# Design review: a minibinder against an RBP11-like dimerisation domain

The starting design is a three-helix, 68-residue minibinder that sits across a largely helical face of its target, a DNA-directed RNA polymerase RBP11-like dimerisation domain-containing protein from Opisthokonta.

Target sequence: MTMNNDELREEFPRLKRVNEYQVSIGNEDHTLMNILRYSINKKCEDVEYCGYTIPHPSEQISLFNVQFRESYKQNSENVYAALIEGLEGVEMIGKRLLEEIENFNK

Starting design: MLSEKELKKEIKKRFKKIEEIARKIALSLKKDKSESADEIAEAIKGREDDEVMPEFLKAIKELLKKAA

Structure prediction before any mutation:
Amino acid sequence: MTMNNDELREEFPRLKRVNEYQVSIGNEDHTLMNILRYSINKKCEDVEYCGYTIPHPSEQISLFNVQFRESYKQNSENVYAALIEGLEGVEMIGKRLLEEIENFNK
Amino acid sequence: MLSEKELKKEIKKRFKKIEEIARKIALSLKKDKSESADEIAEAIKGREDDEVMPEFLKAIKELLKKAA
């Protein structure tokens, strides 16, 4: 077991790899995870199943699972890529909603 | 060809952007009367992604509770 500066200074310590299907995301609950799950299932054609659980609700840690279709390589890099694509979708939905609200208030 | 570190950095950036947008939405809704928020939700209904809009508004309402 080795620890280096990169491991001690992770860019996003809330996000940890669990295995080739799963990551854990700290300080998150059903609020964002439901929307992210929807976005990944909607946008990521190669994803067969995307889901999450919160094993200890008091700790606000989410276990997020992404399973790809058989023809697509199942590894952590592709899970991260699916998360990015899904988060981009959430961002777009949020921006559209904000614009509609701001236009309504004018 | 992004490394794991670079992928995590991009994910962090996206989370931060979403959190900023959610705070702006919550502030805009807090300034409105509750009736205006319901009218906005109804006006958006039937648009692209209308299945997810109620869930997004629910998430924003939860953020408003935390901010209050």

Binder helix 1 lays I11, F15, I18, I21 and I25 along the target helix that carries Y80, L87, G94 and L98. Helix 2 covers target E100, I101 and F104, while helix 3 sets F56 between target I35 and the stretch from V90 to L97. All structures and outcomes here are computed predictions, and none has been confirmed by experiment. Each design is compared with the reference, the best design so far.

## L7S/K12D

L7S/K12D is predicted to be neutral, and the starting design remains the reference. Serine at position 7 still meets target Y80 but no longer reaches E77. D12 only grazes target F12 and R14, whereas the lysine rests against F12.

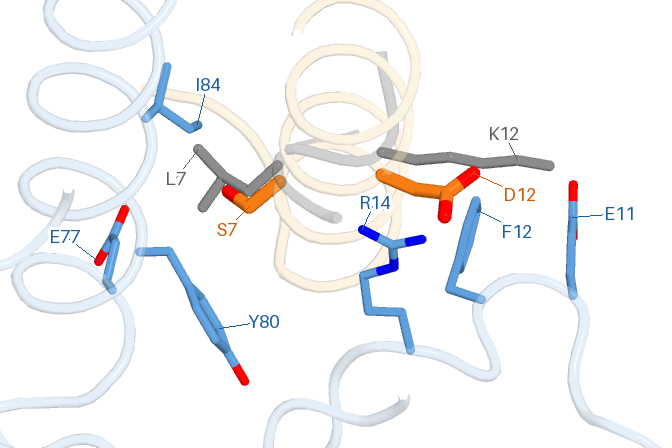
L7S/K12D near target F12, R14, E77 and Y80, with old side chains gray, new ones orange and target residues blue. Dashes in these pictures mark polar contacts in a single prediction; a bond that most other predictions lack is treated as absent in the text.

## E4W/L29Y/E51F

With E4W/L29Y/E51F, the design is far less likely to bind, by the model. In the reference, E4 hydrogen-bonds to target Y80, L29 lies against target I101, and E51 brushes target Y38. The mutant cannot be placed reliably, so its contacts cannot show which aromatic is responsible.

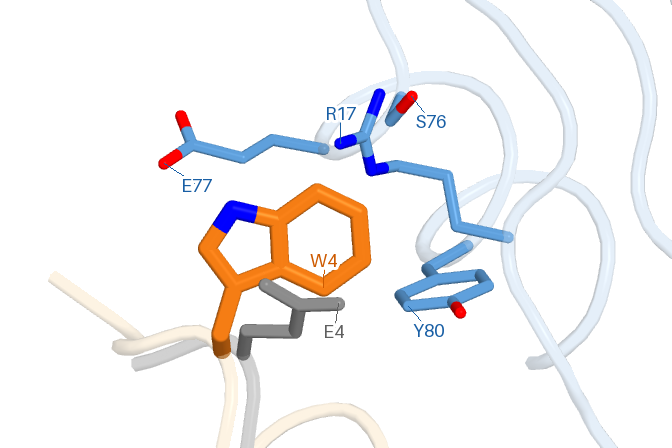
E4W beside target R17, S76, E77 and Y80.

## A22M

A22M leaves predicted affinity essentially unchanged and is not kept. Neither side chain at this helix 1 position consistently reaches the target. Contacts gained elsewhere, including a salt bridge from binder K17 to target E91, bring no net benefit.

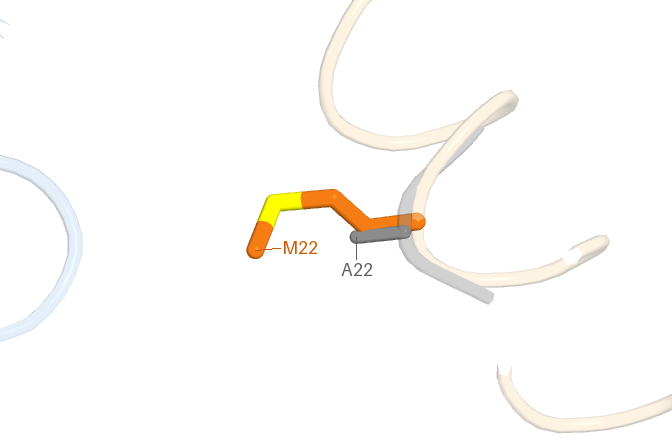
A22M, with no target residue close enough to draw.

## I44V/R47K/P54Y

I44V/R47K/P54Y is predicted to be beneficial and becomes the reference. In the loop before helix 3, K47 keeps the salt bridge to target E100 but sheds the arginine's close approach to target R96, which now pairs with binder D49. Relief of charge repulsion is a plausible explanation, although no mutation is isolated. V44 preserves contact with target E100, and position 54 stays off the interface.

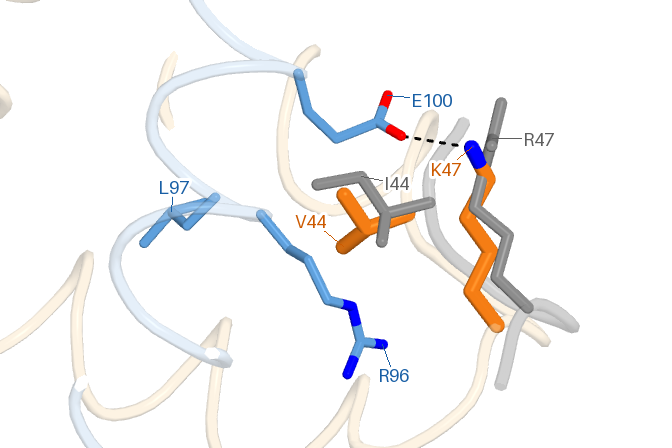
R47K and I44V beside target R96, L97 and E100.

## R14L/S28L/D32N

R14L/S28L/D32N is predicted to be tolerated, without displacing the reference. Binder L14 trades a salt bridge to target E91 for broader packing against I84, L87 and E88. L28 meets target I101 as binder L29 loses it, and N32 hydrogen-bonds to target N105. These gains and losses may cancel.

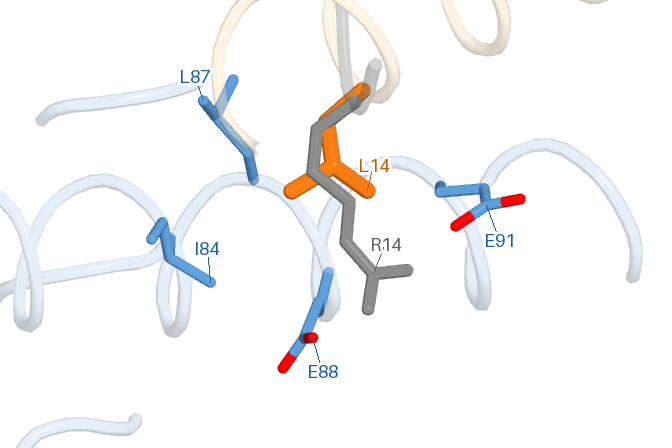
Binder R14L among target I84, L87, E88 and E91.

## K8V

Predicted affinity holds steady with K8V, and the lysine stays. Valine gives up a hydrogen bond to the backbone of target L15, but still contacts L15 and Y80 and adds target L8. Nonpolar packing seems able to compensate here on helix 1.

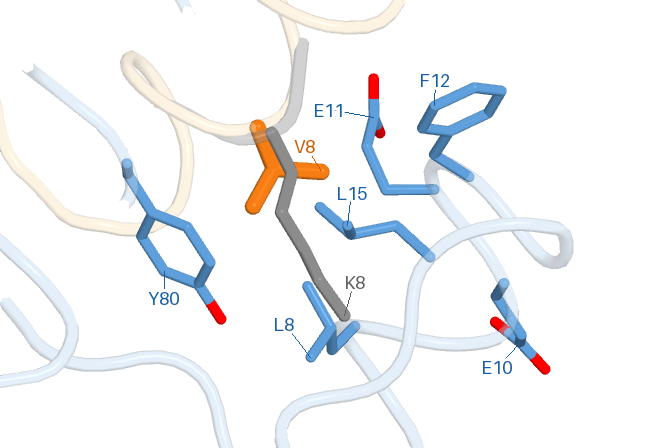
K8V near target L8, F12, L15 and Y80.

## K12D/E19K

Predicted affinity increases with K12D/E19K, and both helix 1 mutations are carried forward. D12 retains contact with target F12 and gains a salt bridge to target R14. Where E19 only skims that arginine, K19 pairs with target E28, despite lying near the arginine's positive charge.

The reversed charges appear to suit these neighboring target loops. Since K12D is neutral alongside L7S, the gain may come from K19 or from the pair, or L7S may mask a benefit of D12.

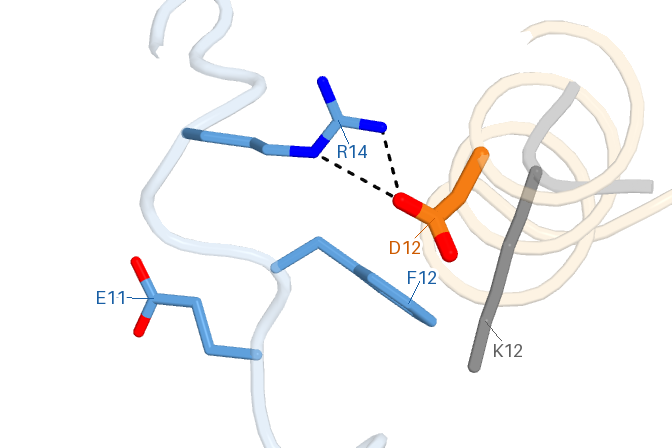
K12D beside target E11, F12 and R14.

## A59I

A59I is predicted to be strongly deleterious. The helix 3 alanine lightly touches target T31 and I35, while isoleucine presses against T31. Distant contacts disappear, including binder I25 with target G94 and binder A43 with target F104, suggesting that the branched side chain shifts how the whole binder sits.

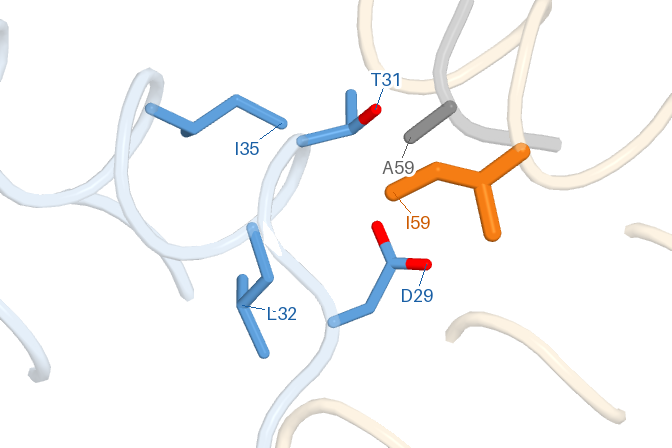
A59I near target D29, T31, L32 and I35.

## E51D

E51D is about as likely to bind as the reference, by the model, and is not adopted. The shorter acid on helix 3 keeps the salt bridge to target K42 and adds packing and a hydrogen bond with target Y38. Either acid appears adequate here.

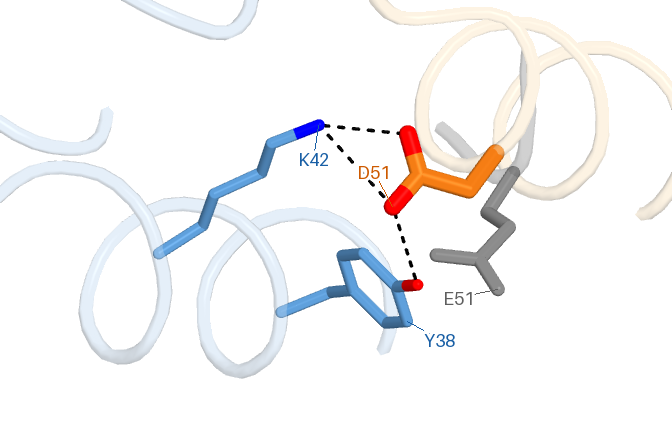
E51D with target Y38 and K42.

## V52L

V52L is predicted to be advantageous and joins the reference. Valine on helix 3 contacts only target I93, whereas leucine also reaches Y38, S39 and K43. The longer side chain probably fills the space between two target helices more completely. Binder F56 also gains contact with target I93, and the design improves despite losing the salt bridge from binder D49 to target R96.

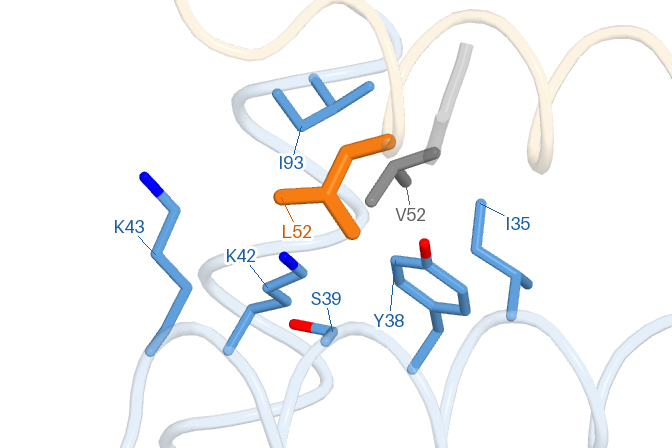
V52L among target Y38, S39, K43 and I93.

## L57F

Predicted affinity decreases sharply with L57F. Both side chains reach from helix 3 to target L97, so the ring finds no new partner. Meanwhile, binder S28, A43 and L52 lose contacts with target N105, F104 and K43, respectively. The extra bulk may disturb the arrangement of the binder's helices.

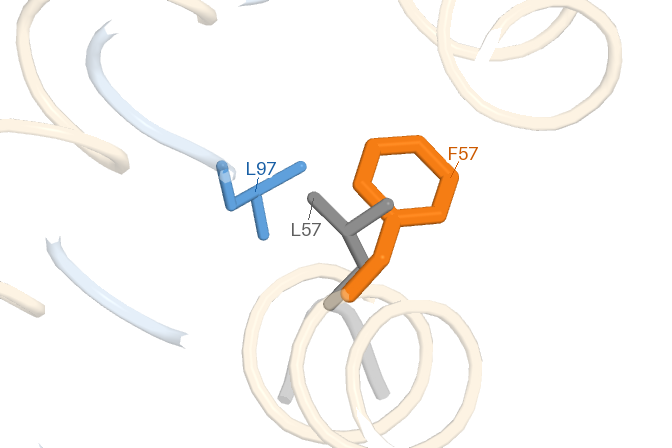
L57F against target L97.

## S28E/E55S

S28E/E55S makes the design much less likely to bind, by the model. At the end of helix 1, the glutamate still hydrogen-bonds to target N105 but brings its charge close to target E102. On helix 3, S55 loses the hydrogen bond to target N34 and most of the packing against I35 and Y38. Repulsion, lost contact or both could be responsible.

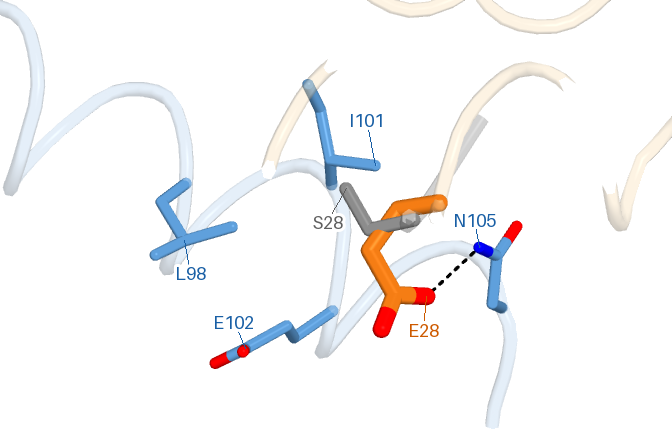
S28E near target L98, I101, E102 and N105.

## E48I/A68N

E48I/A68N is predicted to be highly damaging. Loop residue 48 exchanges its backbone hydrogen bond to target R96 for packing against I93, R96 and L97, and binder D49 loses its salt bridge to target K43. Position 68 has no lasting contact either way. A rearranged loop is a possible cause, though the two mutations are not separated.

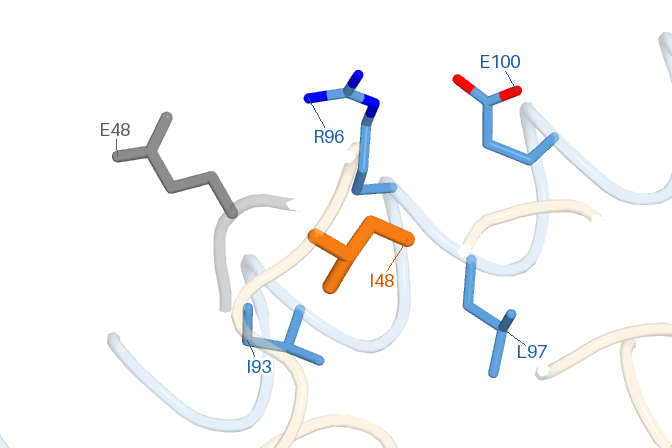
E48I beside target I93, R96, L97 and E100.

## K17E

K17E lowers predicted affinity. Both side chains extend from helix 1 to lie against target E91, but the mutation replaces a complementary charge with a like one. Repulsion is the simplest reading.

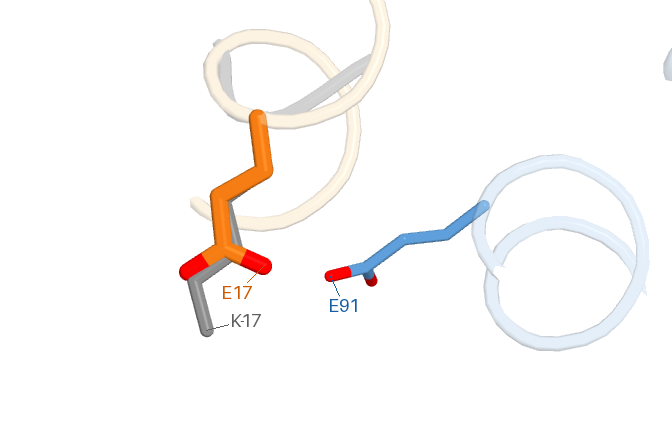
K17E next to target E91.

## K17E/M53G/A68N

The model rates K17E/M53G/A68N as far less likely to bind. E17 again faces target E91, and position 68 remains off the interface. Glycine removes most of the methionine's contact with target I93, R96 and L97 and may also loosen helix 3. The drop exceeds that of K17E alone, which points toward M53G, although A68N cannot be excluded.

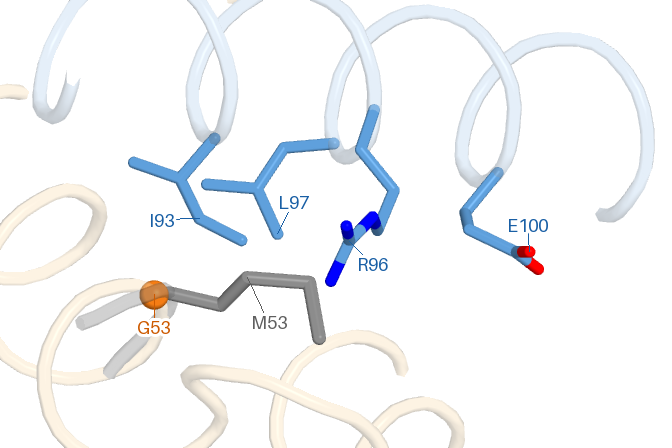
M53G near target I93, R96, L97 and E100.

## L7Y/L29I/E51P

L7Y/L29I/E51P brings a large decrease in predicted affinity. Y7 adds a hydrogen bond to target E77 and contacts with A81 and I84, while I29 stays on target I101. P51, however, loses both the salt bridge to target K42 and the hydrogen bond to Y38. That loss, or proline's constraint on helix 3, may outweigh the additions, but individual effects are unresolved.

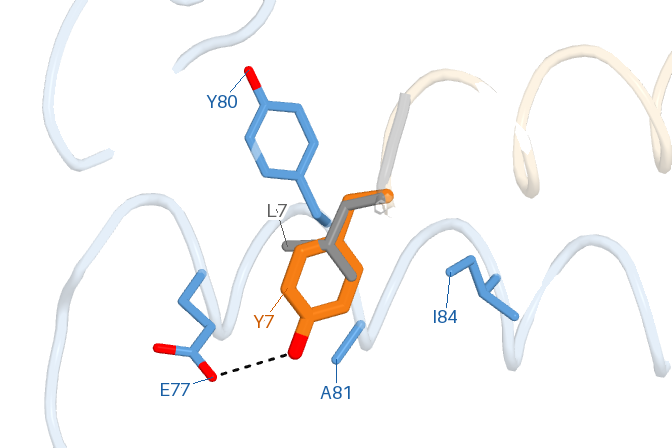
L7Y among target E77, Y80, A81 and I84.

## K8I/A59S

K8I/A59S is predicted to be deleterious. I8 loses contact with target F12 and the hydrogen bond to the L15 backbone. S59 stays against target T31 and adds a hydrogen bond to its backbone. The neutral K8V result suggests a cost for burying the serine hydroxyl, but it involves a different side chain and an earlier reference.

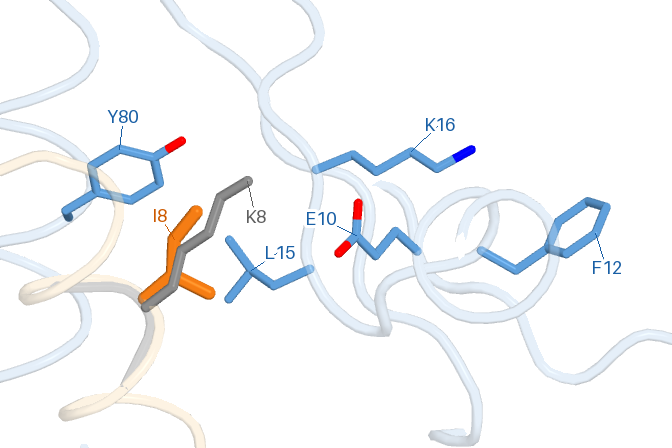
K8I near target F12, L15 and Y80.

## S28L

On its own, S28L is predicted to be severely damaging. Leucine gains contact with target I101, but the hydrogen bond from its backbone to target N105 disappears, as does the contact of binder I25 with target G94. The same mutation is tolerated in R14L/S28L/D32N, perhaps because that earlier reference lacks the hydrogen bond and N32 supplies one to N105.

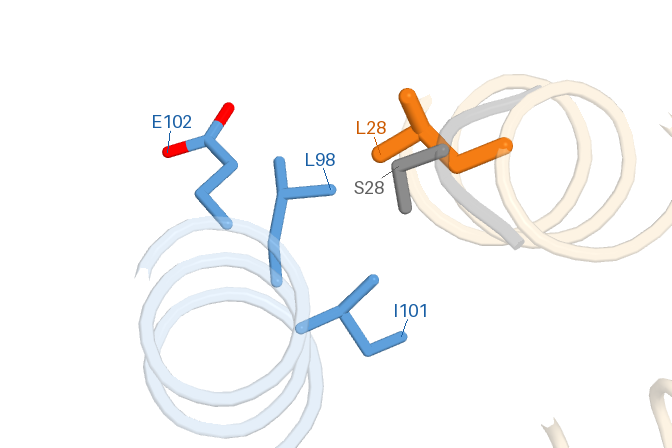
S28L beside target L98, I101 and E102.

## K5R/F56N

Predicted affinity falls steeply with K5R/F56N. R5 gains a salt bridge from helix 1 to target E11, where the lysine only brushes F12. N56 retains target L97 but loses the ring's contacts with I35, V90, I93 and G94. Placing a small polar group in this hydrophobic site is the likelier cause, though it is not tested alone.

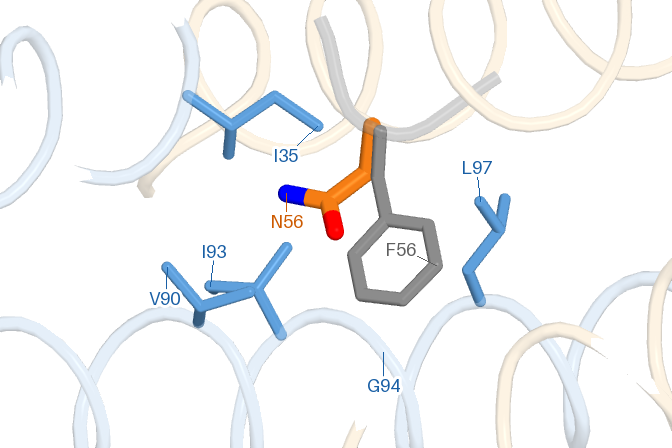
F56N among target I35, V90, I93, G94 and L97.

## The final design: K12D/E19K/I44V/R47K/V52L/P54Y

The best design combines I44V/R47K/P54Y, K12D/E19K and V52L. By the model, it is far more likely to bind than the starting design, and its interface is predicted with confidence.

Final sequence: MLSEKELKKEIDKRFKKIKEIARKIALSLKKDKSESADEIAEAVKGKEDDELMYEFLKAIKELLKKAA

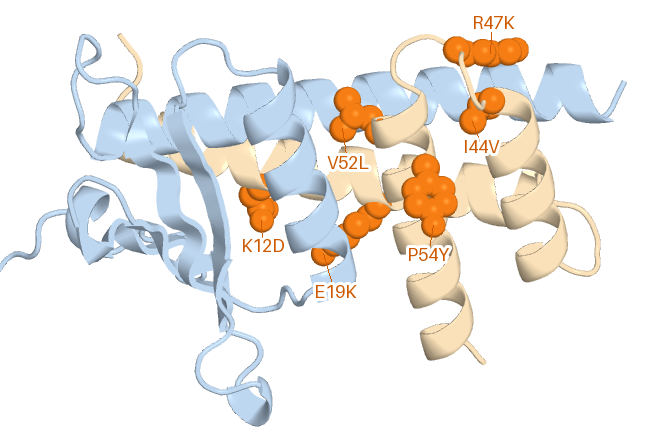
The final complex, with the target pale blue, the binder pale orange and side chains that differ from the start as orange spheres.

## What the predictions favor

The predictions favor a closely fitted hydrophobic interface along the target helix from Y80 to F104. Binder I11, F15, I18, I21 and I25 line it, although none is varied here. On helix 3, L52, M53, F56 and L57 cover the surface around target I93 and L97. Size matters locally: leucine is preferred to valine at 52 and to phenylalanine at 57, and alanine to isoleucine at 59.

Around this core, the model favors complementary charges: acids at binder 12 and 51 for target R14 and K42, and lysines at binder 17, 19 and 47 for target E91, E28 and E100. The best design also keeps hydrogen bonds from binder S28, E48 and E55 to target N105, R96 and N34, respectively. Much of this polar evidence comes from combined mutations.

The clearest things to avoid are added bulk at binder 57 and 59, a lone leucine substitution at 28, and an acid facing target E91. Designs that strip the large nonpolar side chains from binder 53 or 56, or put proline at 51, are also predicted to fare poorly.